The target is an ester cyclase from Pectobacterium: MNDNASLAAAFYQAFNANDHAAFDRLLAANWVNHPADPGQPNTPAGFKRAVAHTHAAFEGFHIDIEAVVAENDLVVCRIAMRGRHVGDFDRWKASGQQVRFSGMDMHRIEGGRISETWHFENFDGLKTEETA

The starting binder is a nanobody, numbered sequentially along its chain: EVQLVESGGGLVKPGGSLRLSCAASGFTVSDYWMFWFRQAPGKEREFVSAIFMGGSTDYADSVKGRFTISRDNAKNSLYLQMNSLRAEDTAVYYCVTVILEGSKVYIYWGQGTLVTVSS

The two are predicted to dock like this:
Amino acid sequence: MNDNASLAAAFYQAFNANDHAAFDRLLAANWVNHPADPGQPNTPAGFKRAVAHTHAAFEGFHIDIEAVVAENDLVVCRIAMRGRHVGDFDRWKASGQQVRFSGMDMHRIEGGRISETWHFENFDGLKTEETA
Amino acid sequence: EVQLVESGGGLVKPGGSLRLSCAASGFTVSDYWMFWFRQAPGKEREFVSAIFMGGSTDYADSVKGRFTISRDNAKNSLYLQMNSLRAEDTAVYYCVTVILEGSKVYIYWGQGTLVTVSS
């Protein structure tokens, strides 16, 4: 029997692998993101496209889980994202540099699936030295 | 120590308004993610609204356009302005924060304040 923290870990494994089929098992059909990813509908299909876009923008993209707390139906994950910034991502132009940026996700688990995700990212790591 | 104390709940008629407050201590409200959740009798807790680091806000679809989250740095407080209240808004409302302490993450919940929307 998987606990809620293990379900959240599986979410990042699927993200790192760009494994869209795994998201069909991990996310509720009515799952929503807070906020929706830029330029995508707020649906699992929109999220999968955002995941694919992320892998295209960052060569060798990987999420490390730095801290996890699970309490009742909520799981909060502090994460670090890394990769080589090779494609434009939202308002940040590709720098060609190895970058690292941080984030925080809170997932609600219902019926063994993630039904809602709240997220925040600190994109300061995408800034170049010339813009600091 | 982190503490969150909600107030401002009460009985209100449908269509009415209430303003909930959450007095925070042990941390600075503007530095952390702040949430309102609610729990109606016999139901699971549900997300109502959030204000994130940097000031961006989000709302559950069921309250969007009727509820407004805000914070006041001088009073170290979080607020929820609730307008056009409906019977289905009846619930205990909780102030919630997520705090980073070193390498650990903590979720803190207030004790809740009851909102009853009834004729």

Every structure here is predicted, and every effect on binding is a computational judgement of the modelled interface rather than a measurement.

The first design carries D58Q in the binder's CDR2, and against the starting sequence it computes as negative for binding. D58 lies against the target's H34 and hydrogen-bonds to it. Glutamine is longer and uncharged, which might upset that pairing, but the variant cannot be placed reliably on the target, so there are no new contacts to inspect. The starting sequence remains the incumbent, the best design so far.

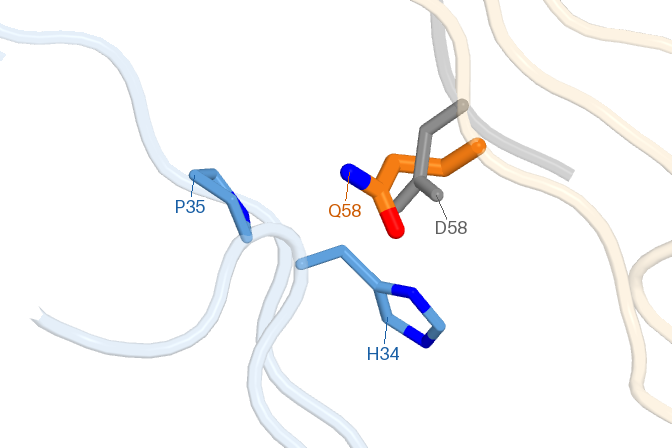
D58Q beside target H34 and P35, with the old side chain gray, the new one orange and the target's residues blue. Each close-up shows one of several predicted models, with close polar atoms joined by dashes; the text goes by what most predictions agree on, which may be fewer bonds.

The F52Y variant, modelled with the target, is seemingly a stronger binder. In CDR2, F52 only grazes target H34, H119 and F120, and Y52 is similarly light against H34 and W118. Elsewhere, the binder's W33 gains contact with target M106. The added hydroxyl may help the neighbouring side chains settle, though the tyrosine's own contacts explain little in this model. F52Y is carried forward.

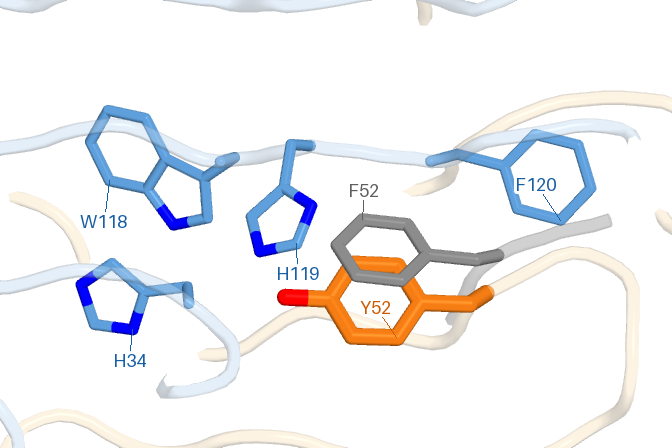
F52Y with target H34, W118, H119 and F120.

If you make W33Y and D58S together, predicted binding goes down. The binder's W33, in CDR1, spreads over target M104, D105, M106, W118, H119 and F120. Y33 hydrogen-bonds to the backbone of M104 and F120, but its packing shrinks to those residues. Meanwhile the short S58 loses the hydrogen bond to target H34 and hardly reaches it. Either loss could be responsible, and neither swap is kept.

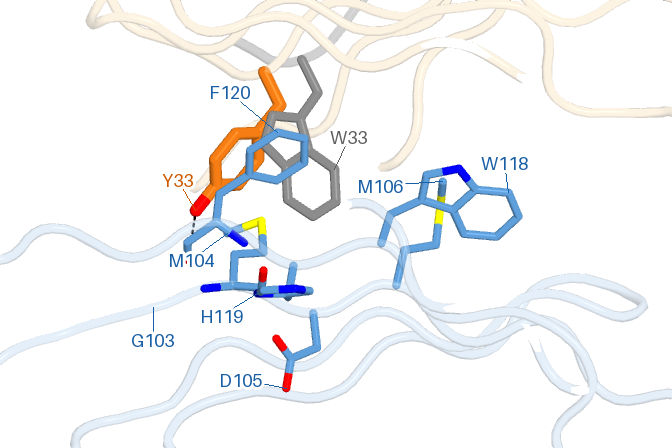
W33Y among target M104, D105, M106, W118, H119 and F120.

The next design, V98L in CDR3, is predicted to lower affinity relative to the incumbent. V98 rests on target V76 and M104, whereas L98 keeps only V76, and the binder's W33 comes away from target D105 and M106. A longer side chain thus yields less contact, perhaps because leucine fits awkwardly and shifts the binder against the target's strands. Valine stays.

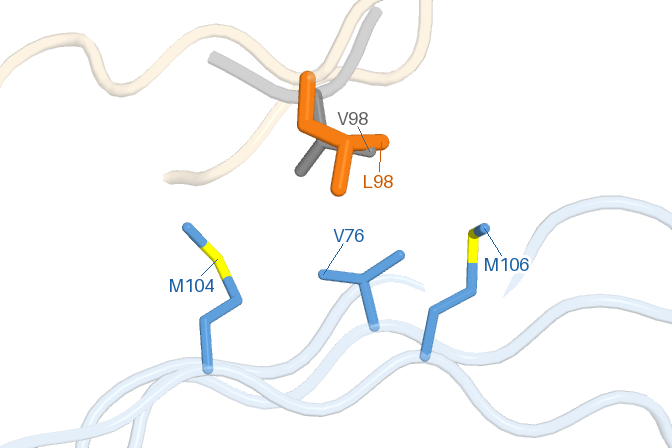
V98L near target V76, M104 and M106.

For this binder, V105I is expected to help binding. In CDR3, V105 contacts target V69 and V76. Isoleucine keeps both and extends to A67, V68, C77 and R78, although the binder's L100 loses target M104. The likely benefit is that an extra carbon covers more of this largely hydrophobic strand surface while preserving valine's beta branch. This design becomes the incumbent, with Y52 and I105.

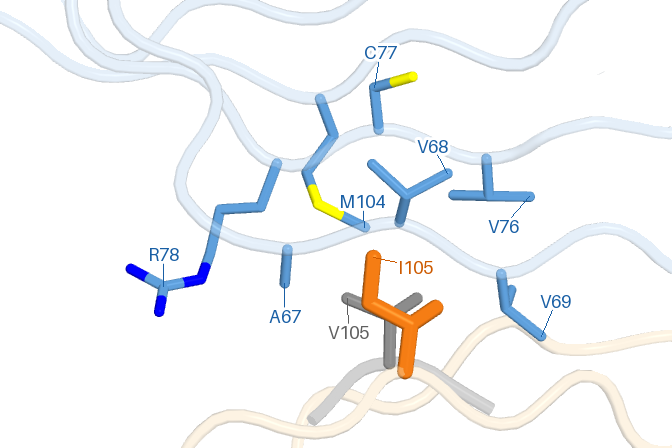
V105I against target A67 to V69, V76 to R78, and M104.

Computed against that incumbent, W33H is negative for binding. The tryptophan spans target M104, D105, M106, H119 and F120, while histidine retains only F120. Its smaller, more polar ring apparently cannot bridge from the methionine-bearing strand to the aromatic one as the indole does. The design is set aside.

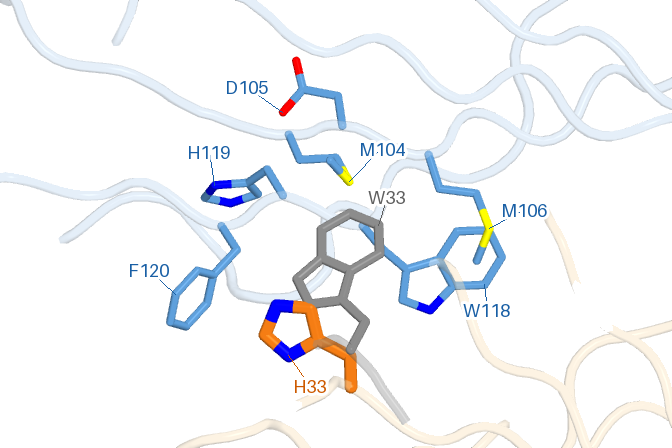
W33H with target M104 to M106 and W118 to F120.

The design combining W33F and I105Y is, as modelled, a far weaker binder. In the incumbent, W33 covers the target around M104, M106 and F120, and I105 covers the strands around V69 and V76. With a smaller ring at the first site and a bulky phenol at the second, no dependable binding arrangement emerges. Both patches may be disturbed, but the effects cannot be separated. Both swaps are dropped.

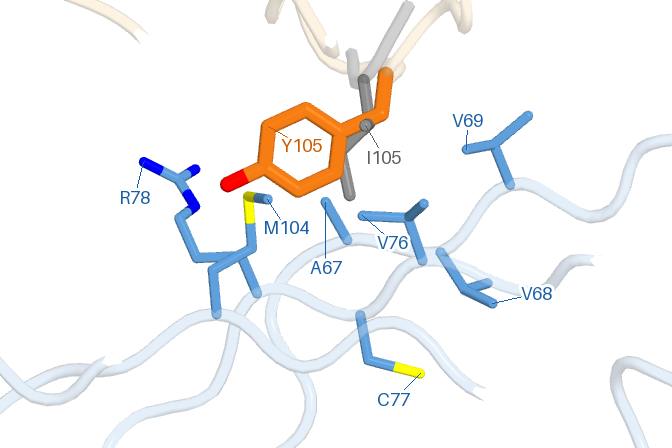
I105Y beside target A67 to V69, V76 to R78, and M104.

Make G54D and L100Y together, and predicted binding goes up. In CDR2, G54 only skims target F120, while aspartate supplies a side chain to lean on it. In CDR3, L100 contacts target R78, and Y100 reaches both R78 and M104. The binder's I105 also picks up M104. An aromatic face is a good partner for both arginine and methionine, but either swap could account for the gain. Both enter the incumbent.

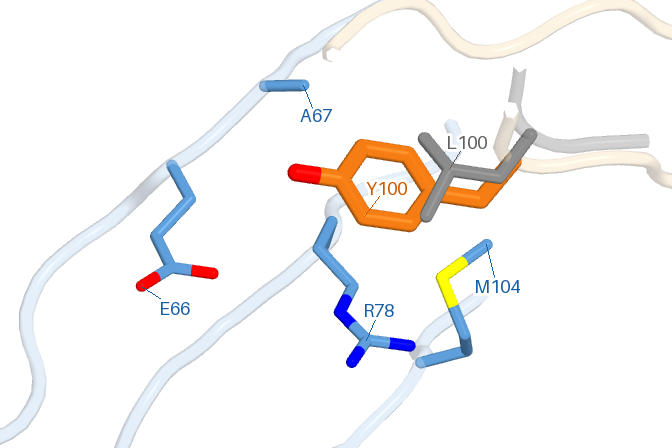
L100Y with target E66, A67, R78 and M104.

The reversion I105V is classed by the prediction as affinity-lowering. Valine still reaches target A67, V69 and V76, but gives up V68, C77, R78 and M104. This agrees with the earlier comparison in the opposite direction, and suggests that isoleucine's extra reach still matters with D54 and Y100 present. I105 is retained.

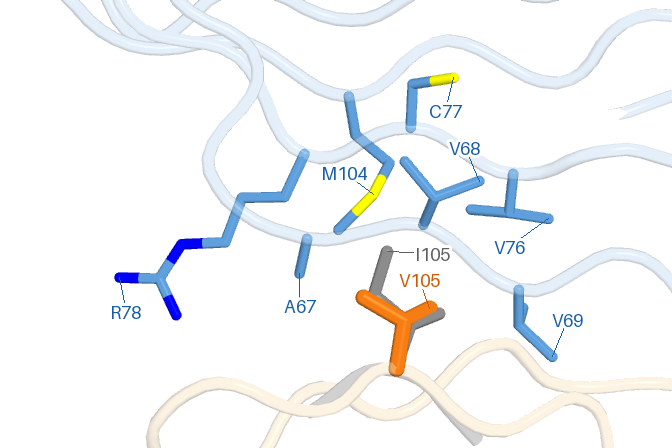
I105V over target A67 to V69, V76 to R78, and M104.

In this binder, F35L is predicted to be binding-neutral. F35, in CDR1, sits against target M106 and W118. Leucine only brushes them, and the binder's W33 loses target D105. The thinner contacts would suggest a cost, so they do not explain the result, although the binder's F37 covers the same target residues in the starting model and may compensate. The incumbent keeps F35.

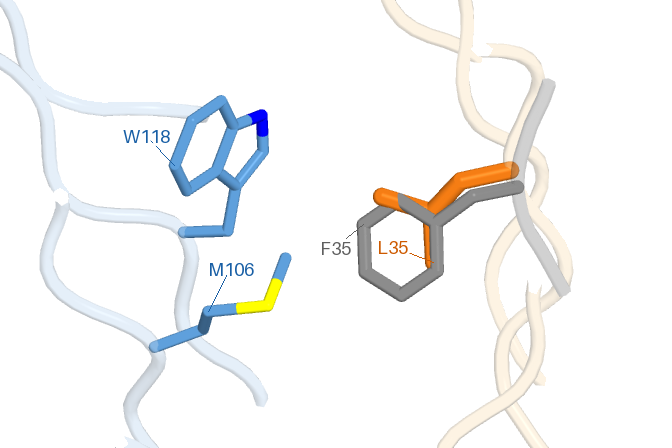
F35L next to target M106 and W118.

Set against the incumbent, I105W computes as strongly negative for binding. Tryptophan touches the same target residues as isoleucine, namely A67 to V69, V76 to R78, and M104. The differences lie elsewhere in the binder: W33 loses target D105 and M106, V98 gains M104, and E44 moves away from the like charge of target D73. These mixed changes do not account for so large a drop, but they hint that the bulky indole forces the binder to sit differently. Isoleucine stays.

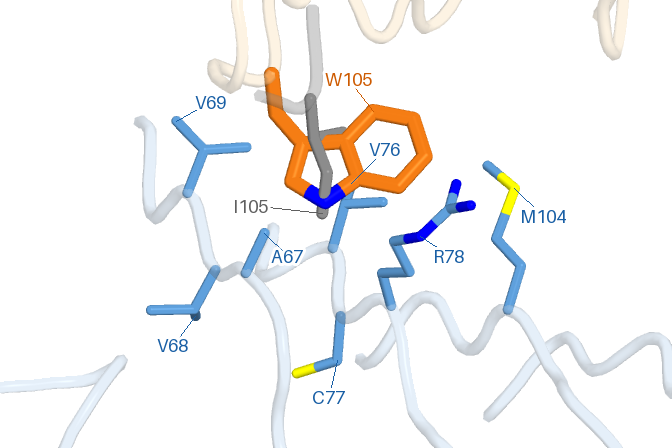
I105W amid target A67 to V69, V76 to R78, and M104.

Modelled in the complex, the D58Y variant appears to bind more strongly. It gives up the aspartate's hydrogen bond to target H34, but the tyrosine lies against both H34 and the adjacent loop residue P35. Histidine and proline rings both pair well with aromatic faces, so broader packing plausibly outweighs the lost bond, a compensation that glutamine and serine would be poorly equipped to offer. Y58 joins the incumbent.

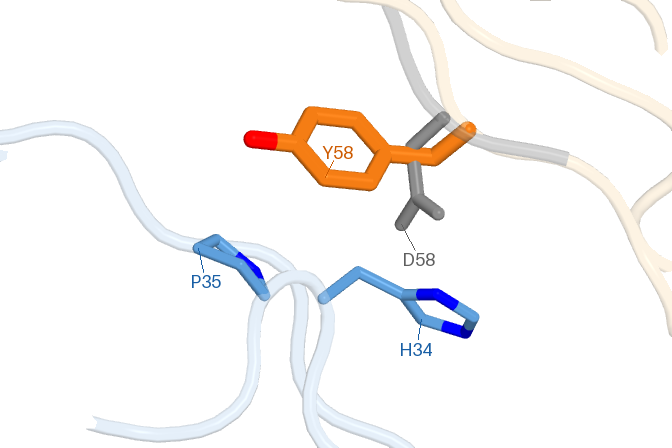
D58Y alongside target H34 and P35.

If you introduce I107K, predicted binding falls sharply. In CDR3, I107 contacts target V69, E71 and V76, and with lysine there the complex has no trustworthy geometry. One might hope for a salt bridge to E71, but the rest of the site is made of valines, and burying a charge against them is probably costly. The incumbent is unchanged.

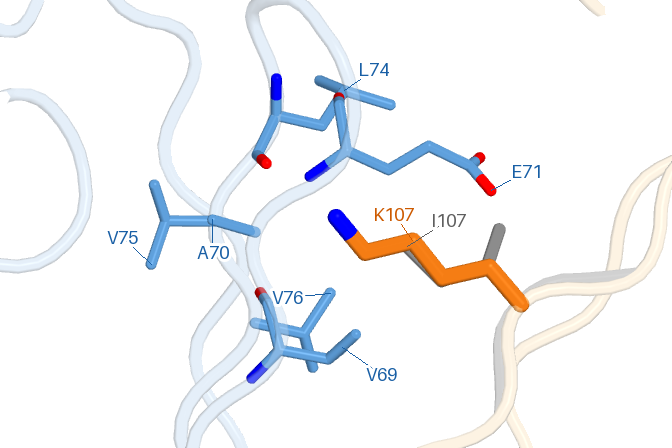
I107K laid onto the earlier design's pose, near target V69, E71, L74 and V76.

The D54W design is predicted to preserve affinity, with no real gain. Aspartate and tryptophan both rest against target F120, and the much larger ring finds no further partner. The binder's E44 is no longer close to target D73, with no evident net benefit. That such different side chains fare alike suggests a permissive position. D54 stays.

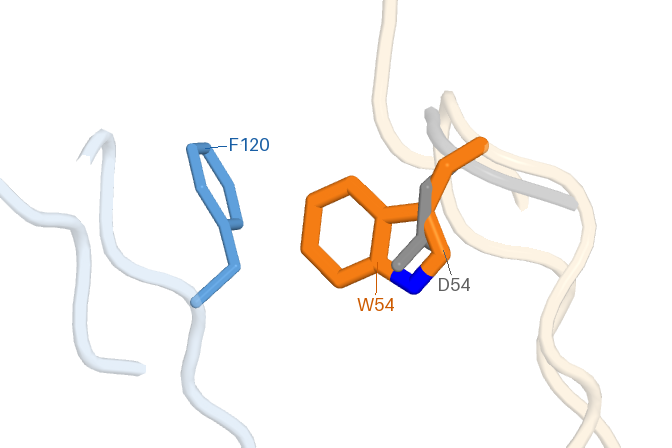
D54W beside target F120.

For this binder, Y52I together with I107N is expected to hinder binding severely. In the incumbent, Y52 now hydrogen-bonds to the backbone of target H34 and H119 and leans on F120, while I107 covers target V69, E71 and V76. Isoleucine at 52 has neither the hydroxyl nor the ring, and asparagine makes 107 polar. The variant's placement is too uncertain to read contacts from, and this design alone cannot apportion the loss. Neither swap is kept.

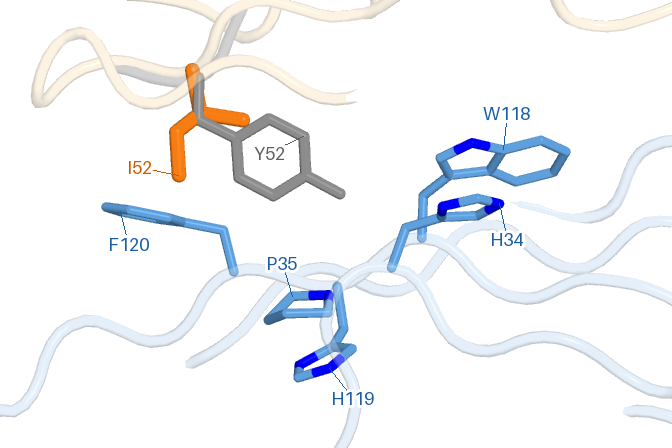
Y52I laid onto the earlier design's pose, with target H34, P35, W118, H119 and F120.

On its own, I107N computes as strongly negative for binding against the incumbent. Where isoleucine lies on target V69, E71 and V76, asparagine again leaves no reliable model of the complex. This swap is therefore sufficient for a large loss, and the effect of Y52I remains unknown. Since a neutral amide and a charged lysine both do badly, the site probably needs hydrophobic packing. I107 is retained.

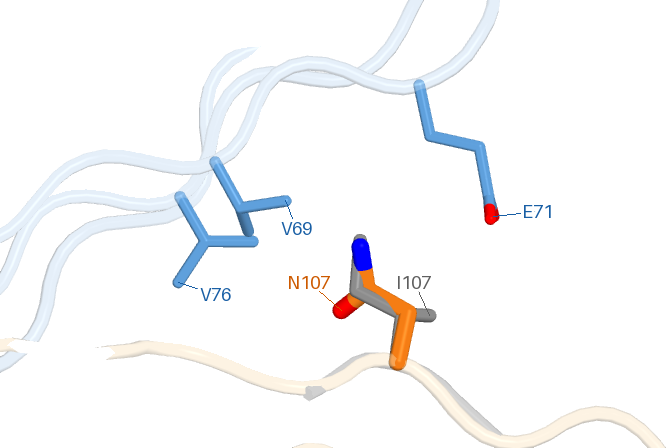
I107N laid onto the earlier design's pose, by target V69, E71 and V76.

The best design of the series carries F52Y, G54D, D58Y, L100Y and V105I. Its interface is modelled with confidence, and it is predicted to bind far better than the start.

Its sequence is: EVQLVESGGGLVKPGGSLRLSCAASGFTVSDYWMFWFRQAPGKEREFVSAIYMDGSTYYADSVKGRFTISRDNAKNSLYLQMNSLRAEDTAVYYCVTVIYEGSKIYIYWGQGTLVTVSS

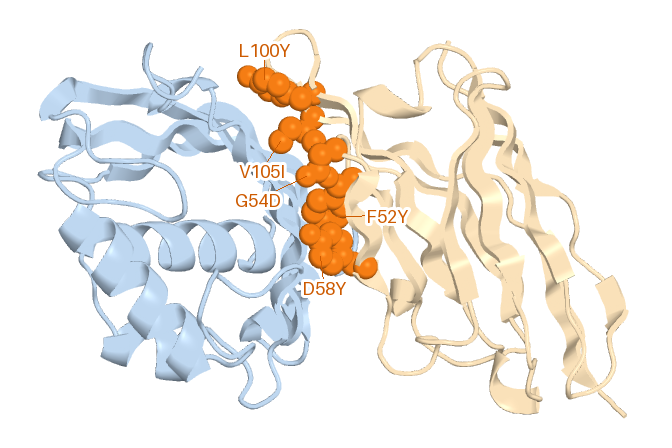
The whole final complex, with the target pale blue, the binder pale orange and the side chains that differ from the start as orange spheres.

What the predictions favor against this target is close hydrophobic and aromatic coverage of its strands, with side chains matched in size to each site. In CDR3, that means isoleucine at both 105 and 107, over target V69 and V76. At binder position 105, valine seems too short and tryptophan much too large, and tyrosine appears only in a pair of swaps that fares very badly. At 107, avoid charged or polar replacements such as lysine and asparagine, and at 98 prefer the compact valine to leucine. In CDR1, the models favor tryptophan at 33, spanning target M104, M106 and F120, and every design with a smaller ring there ranks lower.

Around that core, the predictions favor tyrosine at binder position 52, where it can hydrogen-bond to the target's backbone, and at 58, against target H34 and P35. Y100, on target R78 and M104, is favored in combination with D54, though their shares are unresolved. There is some latitude at binder positions 35 and 54, which accept leucine and tryptophan respectively with little predicted change. Hydrogen bonds alone are a poor guide here: the better-ranked designs tend to extend their packing while leaving the binder's W33, I105 and I107 well seated.